# Designing a minibinder for a bacterial CoA-binding domain protein

The binder covers a patch of short helices and adjoining loops on its target, a bacterial CoA-binding domain protein. Small, mostly nonpolar side chains line the helices, while the loops offer backbone groups for hydrogen bonding.

Target sequence: MFGAIGRRLDDEEMRRILAQCKAIAIVGLSPRAERDSNMVARYLQGAGYQIIPINPAEESILGQRCYPDLLSVPQHIDIVDVFRRPDAVGPIASQAVACGAGALWLQLGVSNQPAEDQARAAGLAVISDSCIKVEHMRLLGRANDALL

The starting design is a helical, 94-residue minibinder that meets this surface with its helices 3 and 4.

Starting sequence: GEKLKEKLEKFIEEMIKFFKTAGLSPETLKELKKLFKKAVKAKSPKEVSEIFWKIRKILVKQKGAKEMLKFFEKFAEIYIEFRAALKEEEEEEQ

Folding the sequences together gives this model.
Amino acid sequence: MFGAIGRRLDDEEMRRILAQCKAIAIVGLSPRAERDSNMVARYLQGAGYQIIPINPAEESILGQRCYPDLLSVPQHIDIVDVFRRPDAVGPIASQAVACGAGALWLQLGVSNQPAEDQARAAGLAVISDSCIKVEHMRLLGRANDALL
Amino acid sequence: GEKLKEKLEKFIEEMIKFFKTAGLSPETLKELKKLFKKAVKAKSPKEVSEIFWKIRKILVKQKGAKEMLKFFEKFAEIYIEFRAALKEEEEEEQ
Repeated sequence: MFGAIGRRLDDEEMRRILAQCKAIAIVGLSPRAERDSNMVARYLQGAGYQIIPINPAEESILGQRCYPDLLSVPQHIDIVDVFRRPDAVGPIASQAVACGAGALWLQLGVSNQPAEDQARAAGLAVISDSCIKVEHMRLLGRANDALL
Repeated sequence: GEKLKEKLEKFIEEMIKFFKTAGLSPETLKELKKLFKKAVKAKSPKEVSEIFWKIRKILVKQKGAKEMLKFFEKFAEIYIEFRAALKEEEEEEQ
């Protein structure tokens, strides 16, 4: 597997990150139910993750208090999940490092190779241009609801 | 490399000076300075994550946390550049 810096994480590593995660901050989470960020957030909430909305325009989303930025969040964040334009990745990566997050997850259409490489060098696991819901379904799946 | 490490260390002194004028206790300042210095020497991603979370946990509780967290964000920006420079040097030594 030859390629540039920023090679995609393998399935085992992604599975470990998702399995060990408790809290996910979602940068760019929309209150509108038809938006991808909201649908992804609802999936993750249903899968048992604590969702922390990062949205400066809203007070709460999906029953959770919103914060205007990552550094204002008063609790630990395991994954920073990003629904923003690619040019916002650099600043968000710096905030994710400052938060002590373990992973930076850039959703579909979100990538910034220089910022991703720098974030990896600083110790973040970086996933880019990928939907966390899709990967969670593929790698962990939800518990079988038929047992309820 | 060496220039970015010096920049980080200088910025740590600047932050601690500001935190002192903002009223943080001597005990808290000592703990923060220790944590910042430990981050510069950190050897693993897990260690980095734990140190930065500890720093933020302390700062979030403080009066004037907003400005302190802005300083901390700037530290993280310089830290990222420092780590990238170290990675390049490691690759050149091969």

All structures and binding outcomes here come from a model, and none is measured. Each design mutates the best binder so far, called the parent sequence, and is compared with it.

1. What does W53F do to binder helix 3, where the tryptophan rests against target Q75 and H76? It is predicted to diminish binding sharply, and the model finds no reliable complex. The smaller ring may cover this loop less well in the starting design.

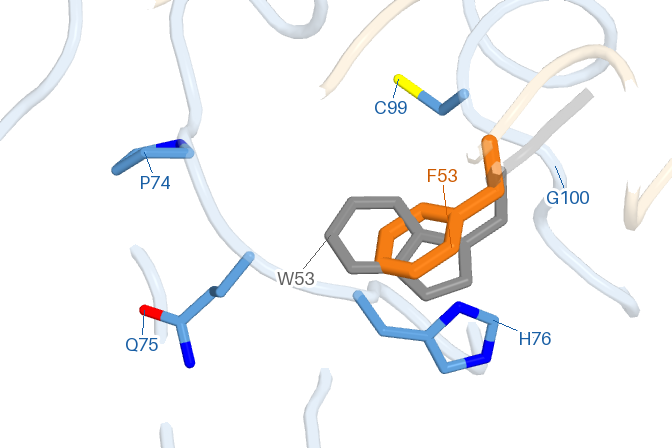
W53F beside target Q75 and H76, with the old side chain gray, the new one orange and target residues blue. These views use one predicted model apiece and draw its polar contacts as dashes; the description keeps to bonds found in a majority of the models.

2. How do P45S and V48A fare on helix 3, where the proline lies against target G123 and the valine grazes target A122? The modelled interaction gets much weaker, with no dependable placement. Both mutations remove nonpolar surface, but their effects cannot be separated.

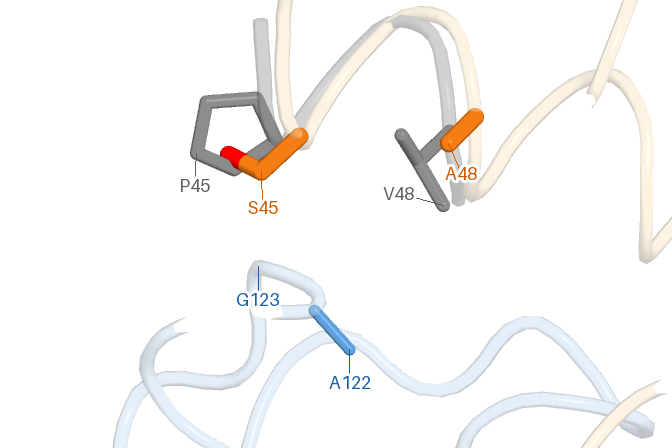
P45S and V48A near target A122 and G123.

3. What follows from R56W, when this helix 3 arginine touches target L71 and C99 and hydrogen-bonds to the backbone of target V73 and Q75? The design is far less likely to bind, by the model, and its position is uncertain. A rigid ring probably cannot replace arginine's flexible reach and multiple hydrogen-bond donors.

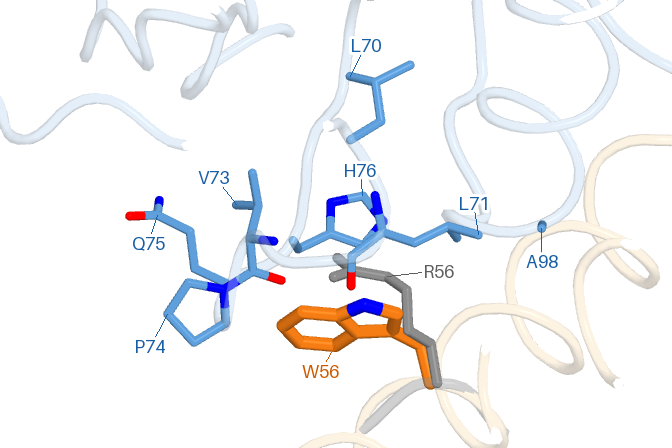
R56W laid onto the parent's pose, near target L71, V73 and Q75.

4. Consider W53H with A76Y: what happens when the tryptophan on target Q75 and H76 changes along with a helix 4 alanine touching target A98? Predicted binding falls steeply, and no convincing complex forms. Tyrosine may crowd the target helix, though losing the tryptophan could be enough alone.

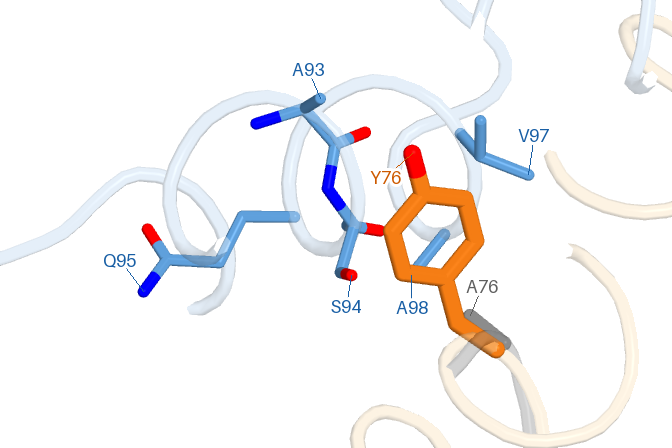
A76Y laid onto the parent's pose, near target S94, V97 and A98.

5. F36 on binder helix 2 has no lasting target contact, while S49 on helix 3 hydrogen-bonds to the backbone of target G100. What do F36L and S49R do together? The design is predicted to bind worse. R49 lies along target G100, A101 and G102 without the serine's bond, binder R56 gains a bond to target L71's backbone, and L36 stays off the interface. Losing the short polar anchor may be costly, but F36L could also disturb the fold.

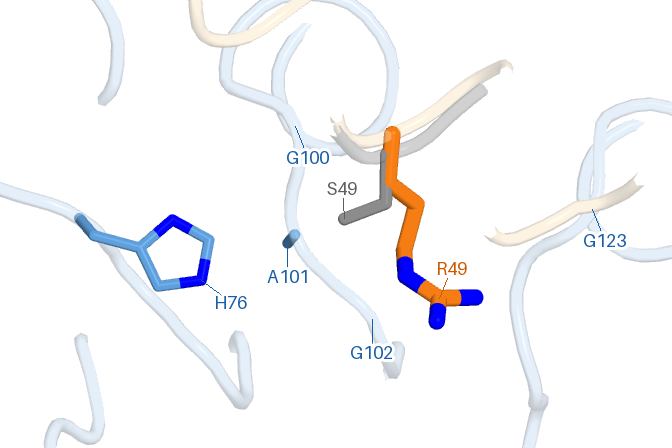
S49R beside target G100, A101 and G102.

6. What about R56S, which puts a small polar residue where arginine bonds to the backbone of target V73 and Q75? The modelled interaction weakens greatly, leaving no trustworthy pose. Serine is probably too short, so like tryptophan it cannot present donors where arginine does.

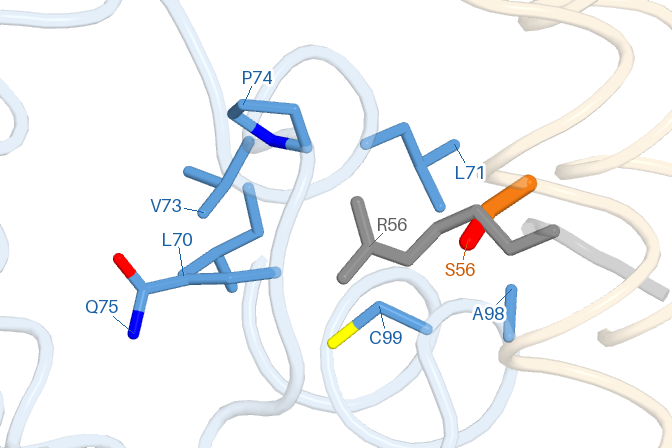
R56S near target L71, V73, Q75 and C99.

7. How does E77F affect helix 4, where the glutamate only brushes target S94? It is predicted to diminish binding severely, and the binder has no settled position. So faint an original contact does not explain the loss.

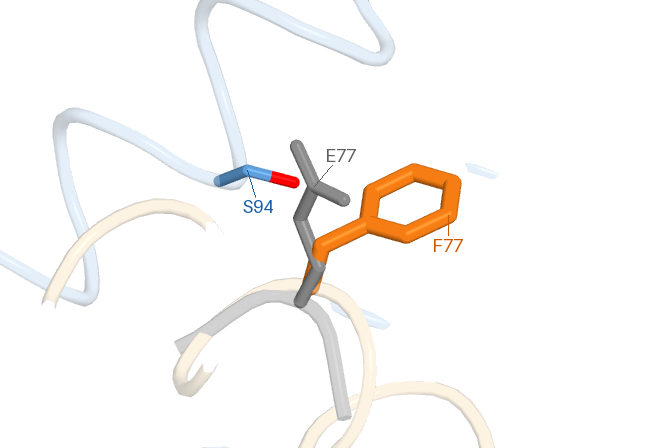
E77F near target S94.

8. And what of E77N, a polar replacement for the same glutamate beside target S94? This design is also predicted to bind far worse, without a reliable complex. Both replacements remove a negative charge, which may matter, though the contacts do not show how.

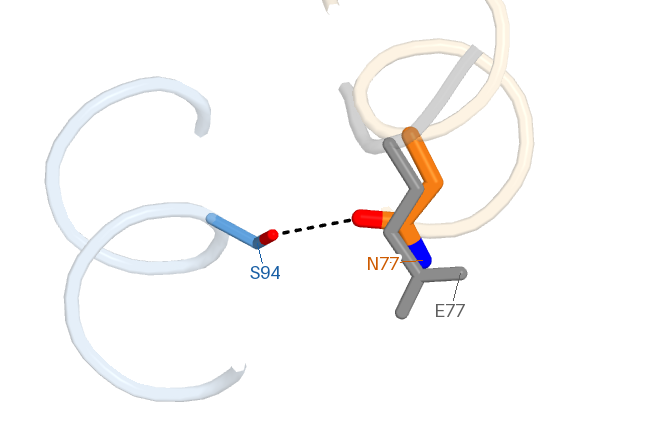
E77N near target S94.

9. What happens when W53F, at target Q75 and H76, comes with F72V, at a helix 4 phenylalanine touching target A98? The modelled interaction gets stronger, and this becomes the parent sequence. F53 touches target H76 but not Q75, and V72 still meets target A98. Binder A76 gains contact with target V97, while R56 loses its packing against target L71. Since W53F alone scores poorly in prediction, F72V makes the difference in this background, perhaps by letting helix 4 settle closer.

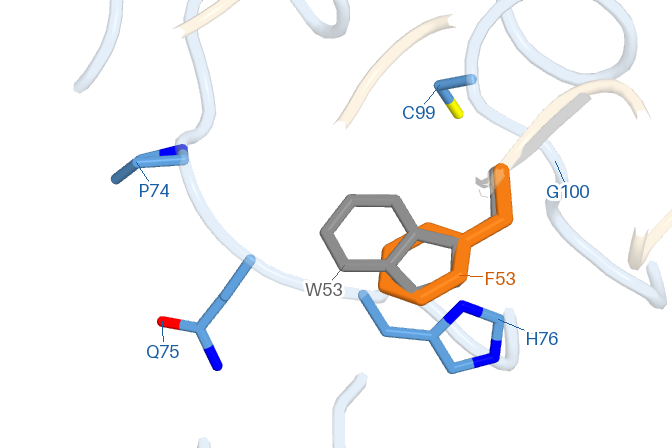
W53F near target P74, Q75, H76 and G100.

10. Does P26E matter, at a helix 2 proline with no lasting target contact? Predicted binding is essentially unchanged, and the parent sequence stays. The glutamate also remains off the interface, which probably explains the tolerance.

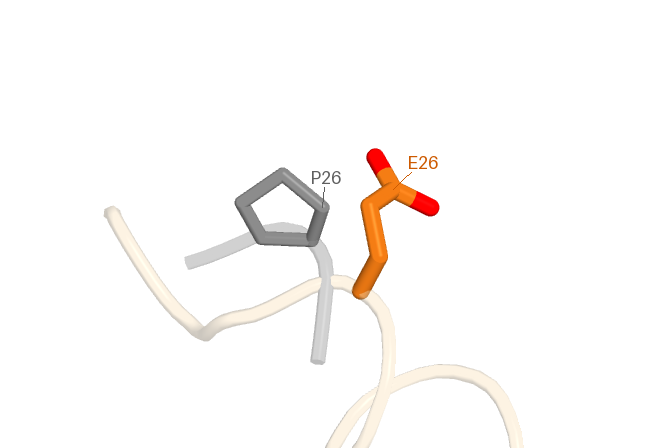
P26E, with no target residue near enough to draw.

11. What does F52R do, where a helix 3 ring lies on target V97 and A98? The design is much less likely to bind, by the model, which cannot place it with confidence. This nonpolar patch probably offers nothing to compensate for burying a charge.

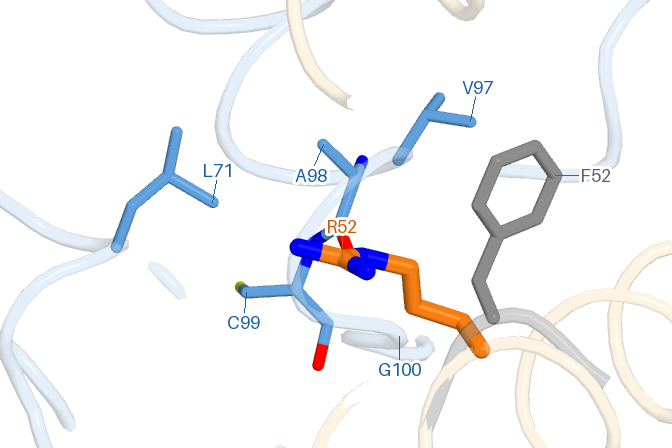
F52R laid onto the parent's pose, near target V97 and A98.

12. How does F53Q change things, replacing the ring against target H76 with an amide? It is predicted to boost binding greatly and is carried into the parent sequence. Q53 touches target H76 and G100 and hydrogen-bonds to the G100 backbone. Binder P45 gains target M1 and F2, and V48 also gains F2, while R56 loses its bond to target Q75. A flexible amide seems to suit this loop, supplying a bond that phenylalanine cannot.

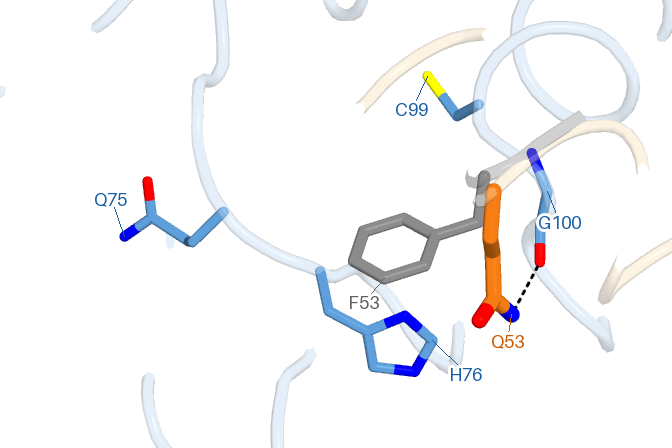
F53Q beside target H76 and G100.

13. What comes of L69V, at a helix 4 leucine that only skims target L71? The modelled interaction gets far weaker, even though V69 now sits against target L71. The contacts do not explain this; valine may support the helix or the binder's core less well.

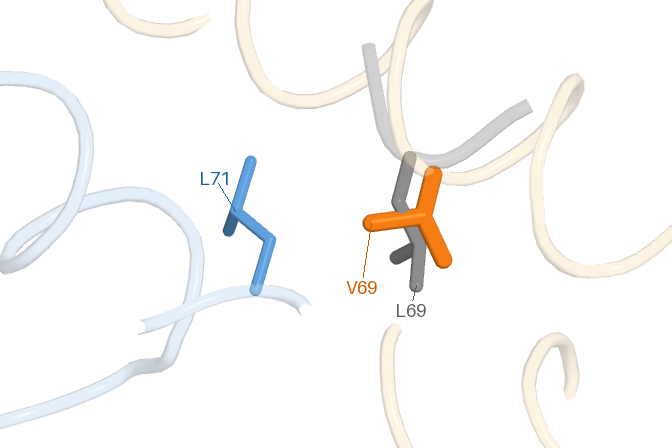
L69V near target L71.

14. On helix 4, I80 nestles among target A93, S94, V97, Q118 and A122, while R83 touches target F2, A121 and A122 and bonds to the A121 backbone. How do I80V and R83N fare? The design is predicted to bind much worse, with no credible pose. Both side chains shorten and may lose their reach, but this pair cannot show which matters more.

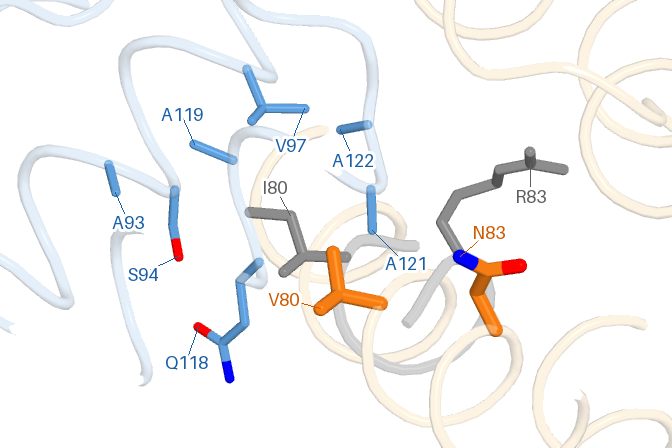
I80V and R83N near target V97, Q118, A121 and A122.

15. What if I80V, in that same target hollow, comes with M68L, at a helix 4 methionine lacking steady target contact? Predicted binding holds about level, and neither mutation is kept. V80 retains only target Q118, and L68 stays off the interface. This tolerance points toward R83N in the previous design, unless M68L compensates here.

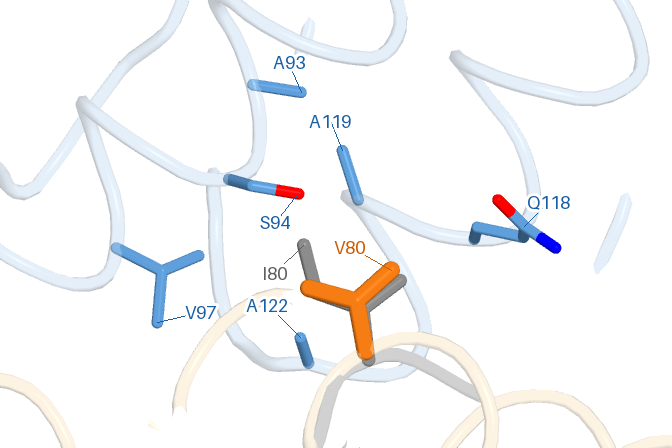
I80V near target S94, V97, Q118 and A122.

16. What is the effect of S49R with L69V, changing the serine bonded to target G100 and the leucine skimming target L71? The pair is predicted to diminish binding heavily. R49 touches target A101 and G102 without the G100 bond, and V69 meets target L71. Binder P45 and V48 lose their contacts at the target's N-terminus. L69V alone brings a large predicted loss, so arginine's share is unclear.

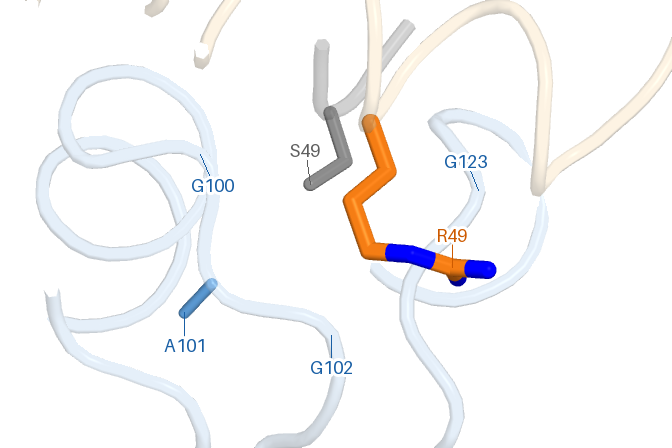
S49R near target G100, A101 and G102.

17. How does L69V, beside target L71, combine with R83N, at the arginine touching target F2, A121 and A122? By the model, binding becomes far less likely. V69 meets target L71, N83 keeps only target A122 and loses the backbone bond, and binder P45 and V48 again let go of the target's N-terminus. Asparagine looks too short, but L69V could account for the result alone.

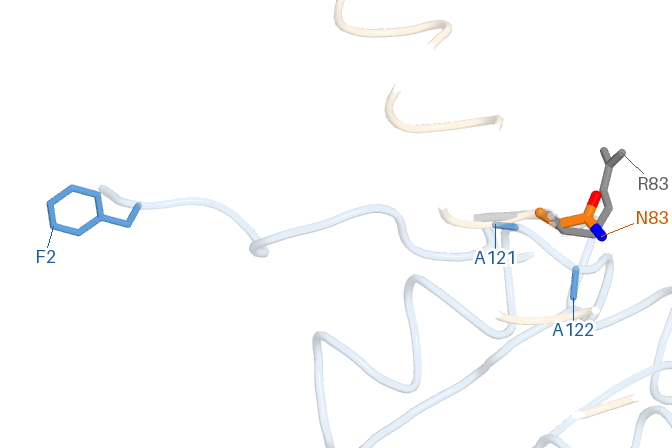
R83N near target F2, A121 and A122.

The best overall is design 12, which differs from the start by W53Q and F72V. It is predicted to bind far better than the starting design, with a confidently modelled interface.

Final sequence: GEKLKEKLEKFIEEMIKFFKTAGLSPETLKELKKLFKKAVKAKSPKEVSEIFQKIRKILVKQKGAKEMLKFVEKFAEIYIEFRAALKEEEEEEQ

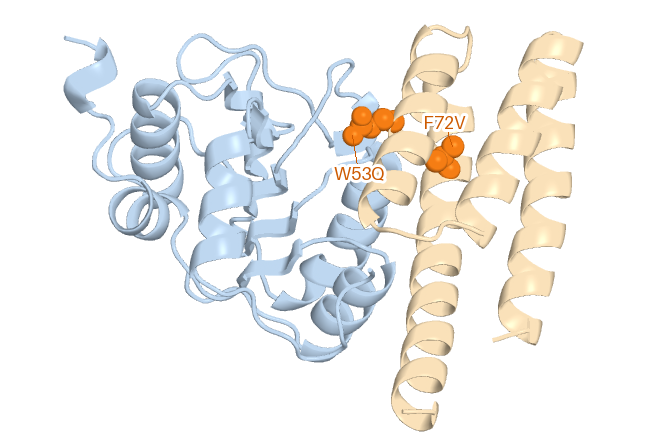
The final complex, with the target pale blue, the binder pale orange and the side chains changed from the start as orange spheres.

The predictions favor a binder that pairs nonpolar packing with hydrogen bonds to the target's backbone. On binder helix 3, F52 covers target V97 and A98, and P45 and V48 meet target F2. Short S49 and amide-bearing Q53 bond to target G100, while the long R56 reaches the backbone of target L70, L71 and V73.

On binder helix 4, the model favors compact V72 and A76 against target A98, with isoleucine or possibly valine at position 80 near target Q118. Binder E73 bonds to target Q95, and R83 to the backbone of target A121. Binder L69 and E77 appear worth keeping despite their faint contacts.

The predictions argue against a charge at binder position 52, replacing R56 or E77, and valine at 69. More tentatively, since these occur only in pairs, they disfavor arginine at 49, tyrosine at 76, asparagine at 83 and trimming P45 and V48 together.